Researcher: The target is the heat-inducible transcription repressor HrcA C-terminal domain-containing protein from the Parcubacteria group.

Target sequence: MLIIKMETRQQEILNLVIKEYSETAEPVGSQILVEKYKLDISPAPVRMEMVELSEGGYLNQPYTSAGRVPTDKAYRFFVDQLPPGQSFRQ

Starting nanobody, numbered sequentially: QWQLVESGGGLVQAGGSLRLSCTASGFTIRNYVMGWYRQTAGNEREWVAFIFIKVPPIYADSVKGRFTISRDNAKNTVYLQMNSLKPEDTAVYYCAAIDFDNKEIVHWGQGTPVTVSS

Modeller: Every structure and outcome discussed here is a computational prediction, not a measurement.

Researcher: What do I58V in the binder's CDR2 and K103R in CDR3 do?

Modeller: Predicted binding is essentially unchanged, so the start remains the reference. Val58 rests against target Tyr75 as isoleucine does. Lys103 touches target Asn15 and Gln81; arginine keeps both, reaches Phe78 and forms a salt bridge with Glu7. Binder Asp61 loses its bridge to target Arg76, which may offset those additions.

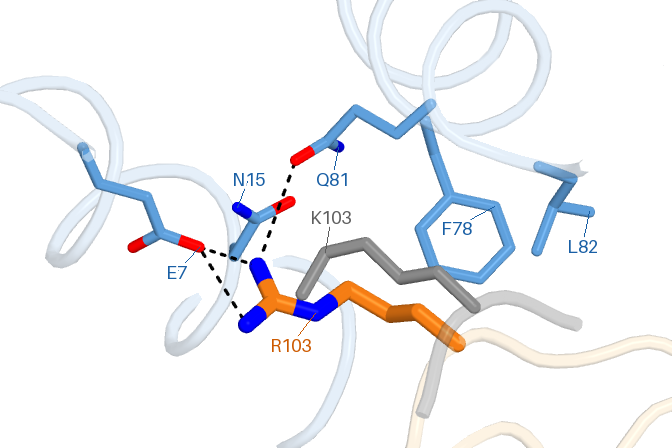
K103R beside target Glu7, Asn15, Phe78 and Gln81, with the old side chain gray, the new one orange and target residues blue. Each close-up shows one of several predicted models, with close polar atoms joined by dashes; only those that persist from model to model count as bonds in the text.

Researcher: What about N31D, I53Q and E104R, one in each CDR?

Modeller: This mutant outperforms in silico and becomes the reference. Gln53 meets target Glu23, whereas isoleucine has no steady partner. Position 31 makes no steady contact either way, and 104 only grazes the target. Glutamine may suit this polar patch, but the three replacements share the credit.

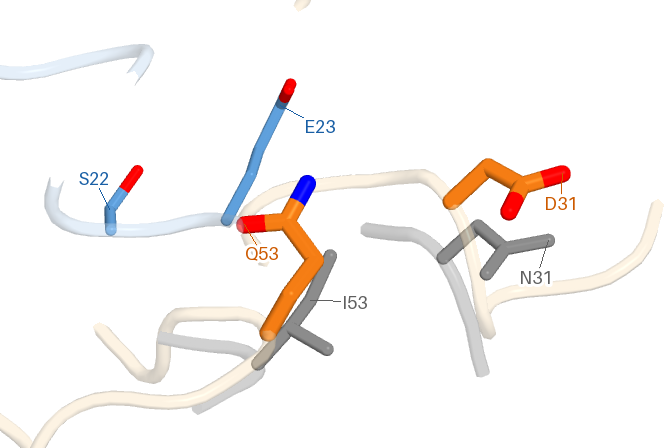
I53Q and N31D, with target Ser22 and Glu23.

Researcher: And Q53G with F100A in CDR3?

Modeller: That is a large predicted loss. Phe100 covers target Asn15, Ile18, Lys19 and Phe78, while alanine reaches only Phe78. Gly53 gives up target Glu23. Shrinking both side chains probably leaves too much surface uncovered.

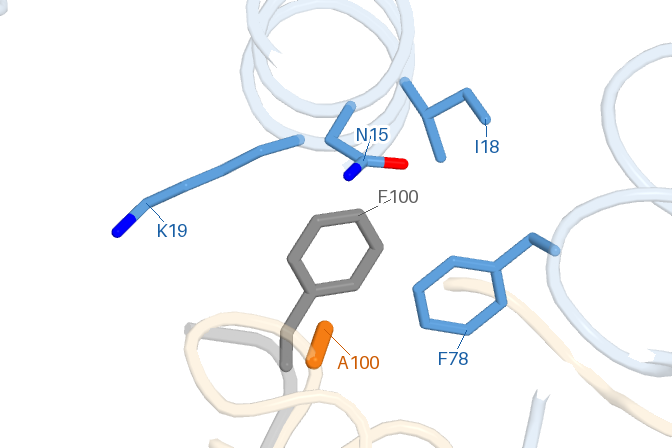
F100A, with target Asn15, Ile18, Lys19 and Phe78.

Researcher: How do I98V and F100M, both in CDR3, fare?

Modeller: They are predicted to strengthen binding, and both enter the reference. Val98 retains the contact with target Leu82. Met100 lets go of target Asn15 but keeps Ile18, Lys19 and Phe78, and binder Gln53 gains a hydrogen bond to target Ser22. Flexible methionine may settle between the helices more easily than a ring, though neither replacement is tested alone.

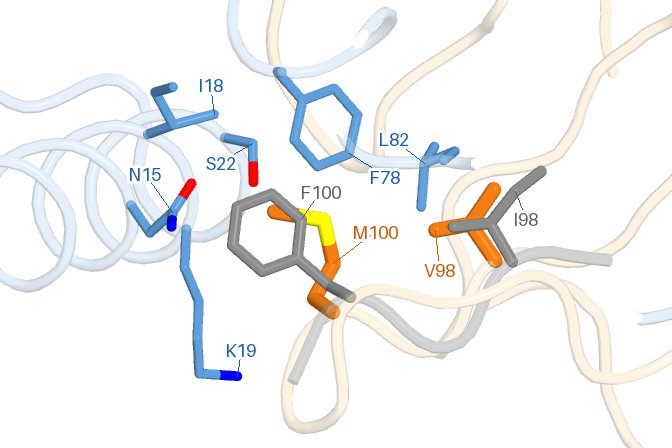
F100M and I98V, with target Ile18, Lys19, Phe78 and Leu82.

Researcher: What does Q53H do?

Modeller: The predicted effect is neutral, so Gln53 stays. Histidine only brushes target Ser22 and Glu23, giving up glutamine's hydrogen bond and packing. That suggests those contacts are dispensable here.

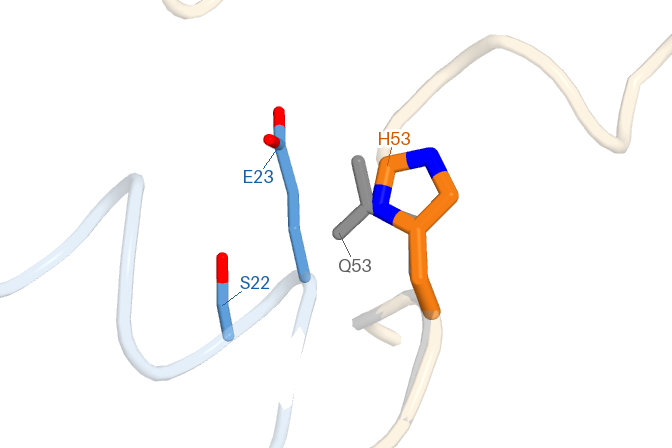
Q53H, with target Ser22 and Glu23.

Researcher: What happens with F50H in CDR2 plus R104E?

Modeller: Predicted binding is weaker. Phe50 lies on a hydrophobic patch of target Phe78, Val79 and Leu82, which the smaller, more polar histidine hardly reaches. Position 104 skims target Leu82 with either charge. Lost packing is a plausible cause, but the charge reversal could contribute.

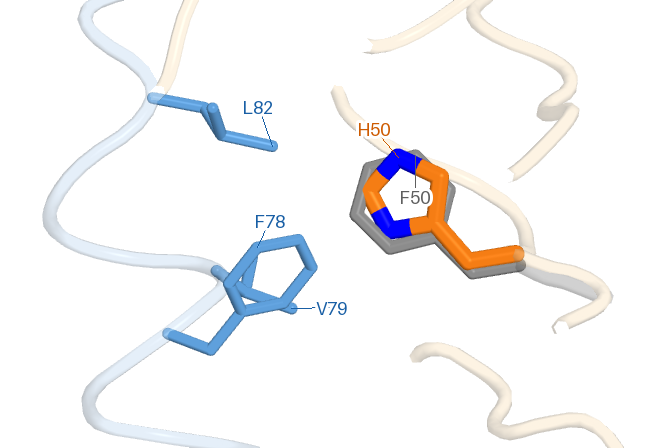
F50H, with target Phe78, Val79 and Leu82.

Researcher: And F50Y with F52R, both in CDR2?

Modeller: The mutant underperforms severely in silico. In the reference, Phe50 covers that patch and Phe52 lies against target Ser22, Tyr75 and Phe78. The mutant cannot be placed reliably, so its contacts are unknown. A hydroxyl and a charge may be poorly tolerated on this largely nonpolar surface.

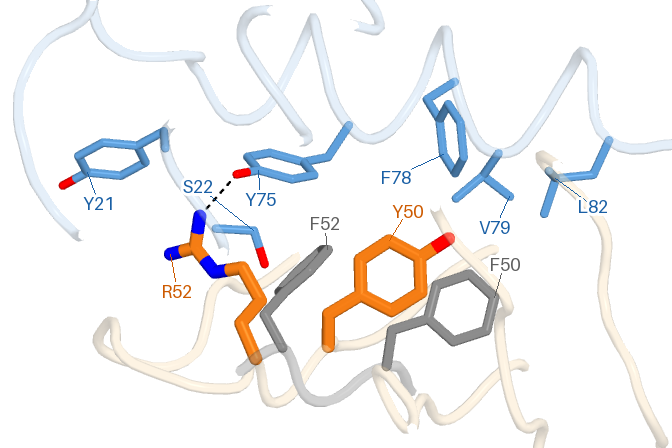
F52R and F50Y, with target Ser22, Tyr75, Phe78, Val79 and Leu82.

Researcher: How does I58D compare with the reference?

Modeller: Its predicted effect is strongly negative. Isoleucine's packing against target Tyr75 disappears, the aspartate sits near target Asp72, and the binder shifts. Charge repulsion and lost hydrophobic contact probably both matter, consistent with valine being tolerated in the earlier pair.

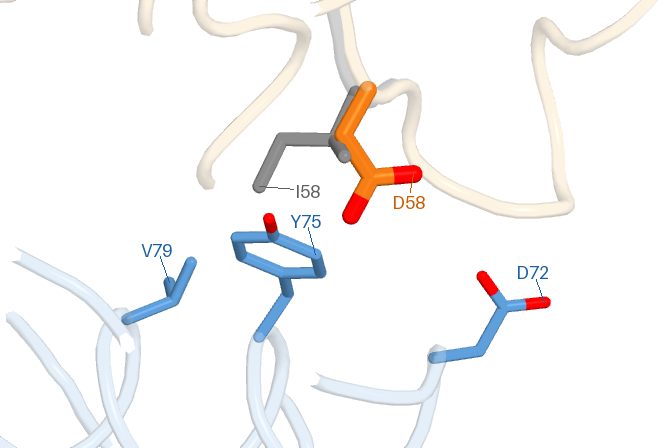
I58D, with target Asp72, Tyr75 and Val79.

Researcher: What about F50I?

Modeller: It is predicted to weaken binding. Isoleucine keeps target Val79 but misses Phe78 and Leu82, and binder Phe52 also loses target Phe78. New contacts elsewhere do not compensate. Hydrophobicity alone seems insufficient without the ring's breadth.

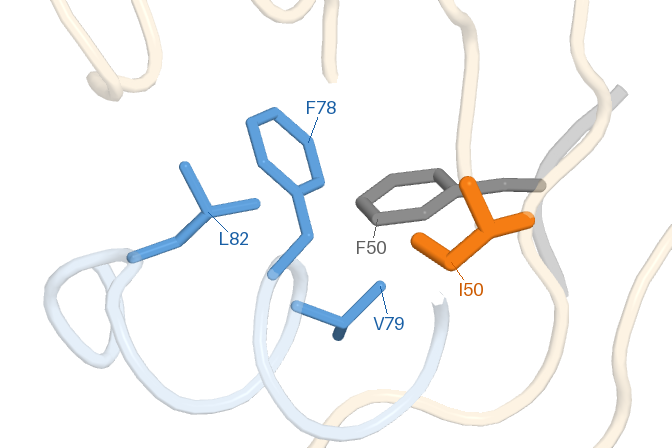
F50I, with target Phe78, Val79 and Leu82.

Researcher: And I105Y in CDR3?

Modeller: It brings a predicted loss. The Ile105 backbone hydrogen-bonds to target Ser87, whereas tyrosine finds no lasting partner. The binder moves, separating its Phe50 from target Phe78 and its Met100 from target Ile18. The bulkier side chain may disturb how the loop sits.

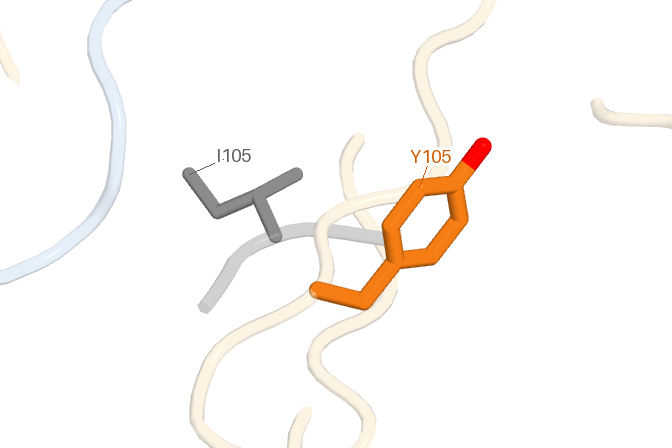
I105Y, with the old binder laid onto the new pose and no target residue close enough to draw.

Researcher: What does K103M do?

Modeller: Predicted binding is stronger, making this the reference. Lys103 touches only target Asn15 in this background, while methionine adds Phe78 and Gln81. Binder Val98 also reaches target Phe78. An uncharged, flexible chain probably suits the surroundings of that ring better than a charged one.

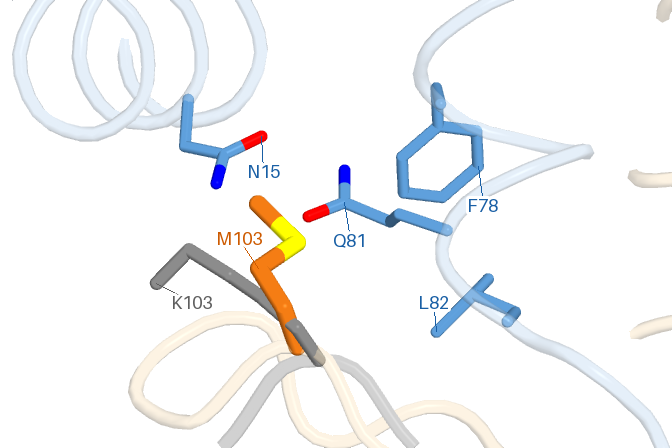
K103M, with target Asn15, Phe78, Gln81 and Leu82.

Researcher: How do F52L and M100F fare together?

Modeller: The pair underperforms in silico. Leu52 keeps target Ser22 and Tyr75 but loses Phe78. Phe100 has the same partners as methionine, yet binder Val98 loses target Phe78 too. Thinner packing around that ring may explain the result, with either replacement or both responsible.

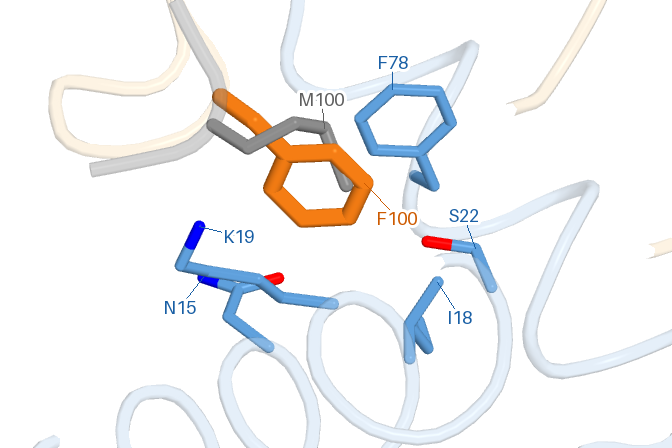
M100F, with target Ile18, Lys19 and Phe78.

Researcher: What about V33M in CDR1, with F50M and V55L in CDR2?

Modeller: Predicted binding is much weaker. Met33 gains firmer contact with target Phe78, and Leu55 keeps valine's partners, target Tyr21, Ser22 and Ala25. However, Met50 only skims target Val79 and Leu82, both it and binder Phe52 lose target Phe78, and binder Gln53 loses its contacts. Removal of the Phe50 ring is a likely contributor, given F50I.

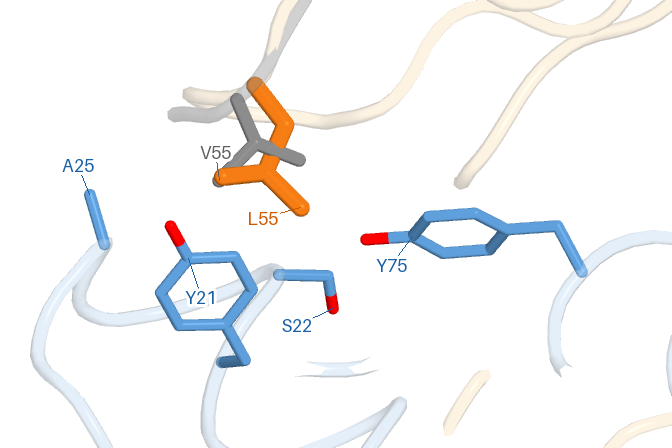
V55L, with target Tyr21, Ser22, Ala25 and Tyr75.

Researcher: And R30S in CDR1, with M100F and M103R?

Modeller: The predicted effect is negative. Neither residue at 30 holds a target contact, and Phe100 keeps methionine's partners. Arg103 retains target Asn15 and Gln81 but loses Phe78, as does binder Val98. Poorer coverage of that ring may again be the cause.

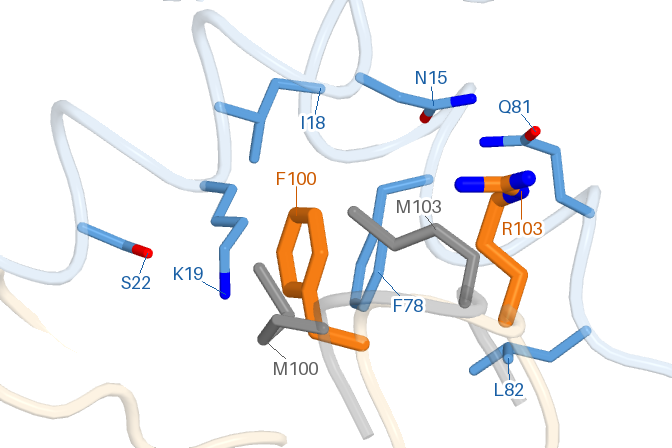
M100F and M103R, with target Asn15, Ile18, Lys19, Phe78 and Gln81.

Researcher: What happens with M100Y?

Modeller: This replacement is predicted to weaken binding. Tyrosine keeps target Lys19 and Phe78 and hydrogen-bonds to Ser22, but loses Ile18. Binder Gln53 loses its own bond to target Ser22, and binder Val98 parts from target Phe78. The new polar contact apparently does not repay the lost packing.

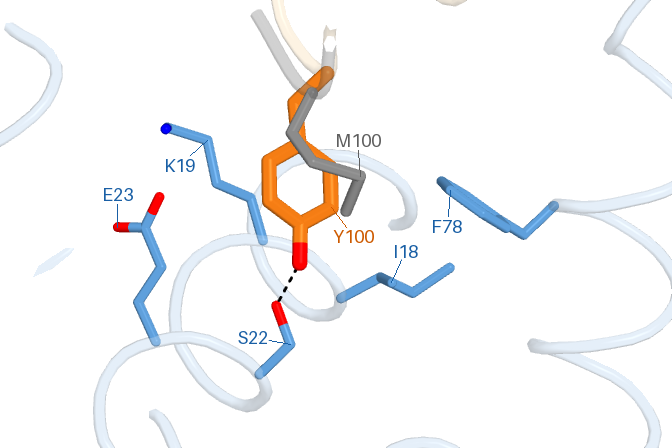
M100Y, with target Ile18, Lys19, Ser22 and Phe78.

Researcher: How about Q53G, M100F and M103R?

Modeller: Together they give a predicted loss. Gly53 gives up the bond to target Ser22 and the contact with Glu23. Phe100 adds target Asn15, but binder positions 98 and 103 both lose target Phe78. This resembles the other mutant carrying M100F and M103R, so glycine need not be the cause.

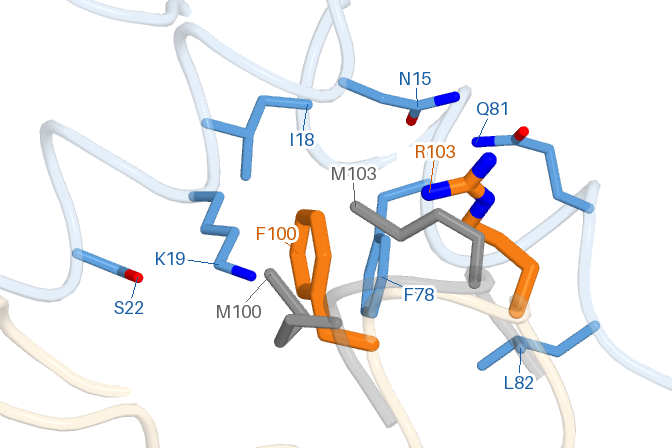
M103R and M100F, with target Asn15, Ile18, Lys19, Phe78 and Gln81.

Researcher: Which design ranks highest overall?

Modeller: The reference carrying N31D, I53Q, I98V, F100M, K103M and E104R. It far outperforms the start in silico, and its interface is confidently predicted.

Its sequence: QWQLVESGGGLVQAGGSLRLSCTASGFTIRDYVMGWYRQTAGNEREWVAFIFQKVPPIYADSVKGRFTISRDNAKNTVYLQMNSLKPEDTAVYYCAAVDMDNMRIVHWGQGTPVTVSS

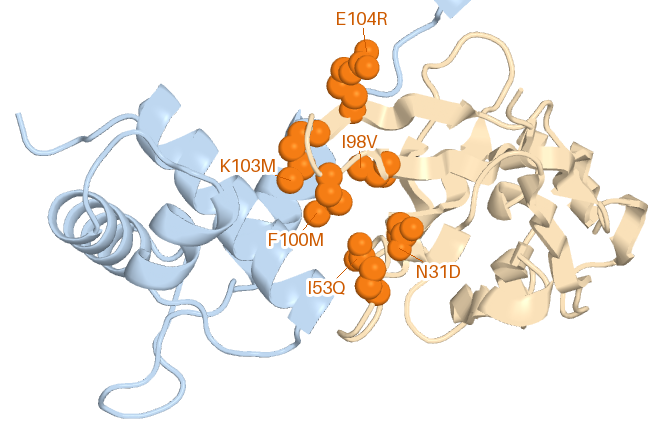
The whole final complex, with the target pale blue, the binder pale orange and side chains that differ from the start as orange spheres.

Researcher: What does this target want from a binder?

Modeller: The predictions favor nonpolar packing around target Phe78 and its neighbors Tyr75, Val79 and Leu82. CDR2 supplies phenylalanine rings at 50 and 52 and an aliphatic side chain at 58, supported by framework Trp47. CDR3 supplies Val98 and flexible methionines at 100 and 103, which span from target Phe78 to the helix bearing Asn15 and Ile18.

Around that core, binder Lys54 and Val55 lie along target Tyr21 to Ala25, and binder Asp101 forms a salt bridge with target Lys19, though none is tested alone. Position 53 accepts glutamine or histidine.

The predictions disfavor smaller or more polar residues at binder position 50, a negative charge at 58, and tyrosine at 100 or 105. Combinations that replace Phe52 or Met103 also rank lower. Above all, they favor keeping target Phe78 covered, even over adding polar contacts nearby.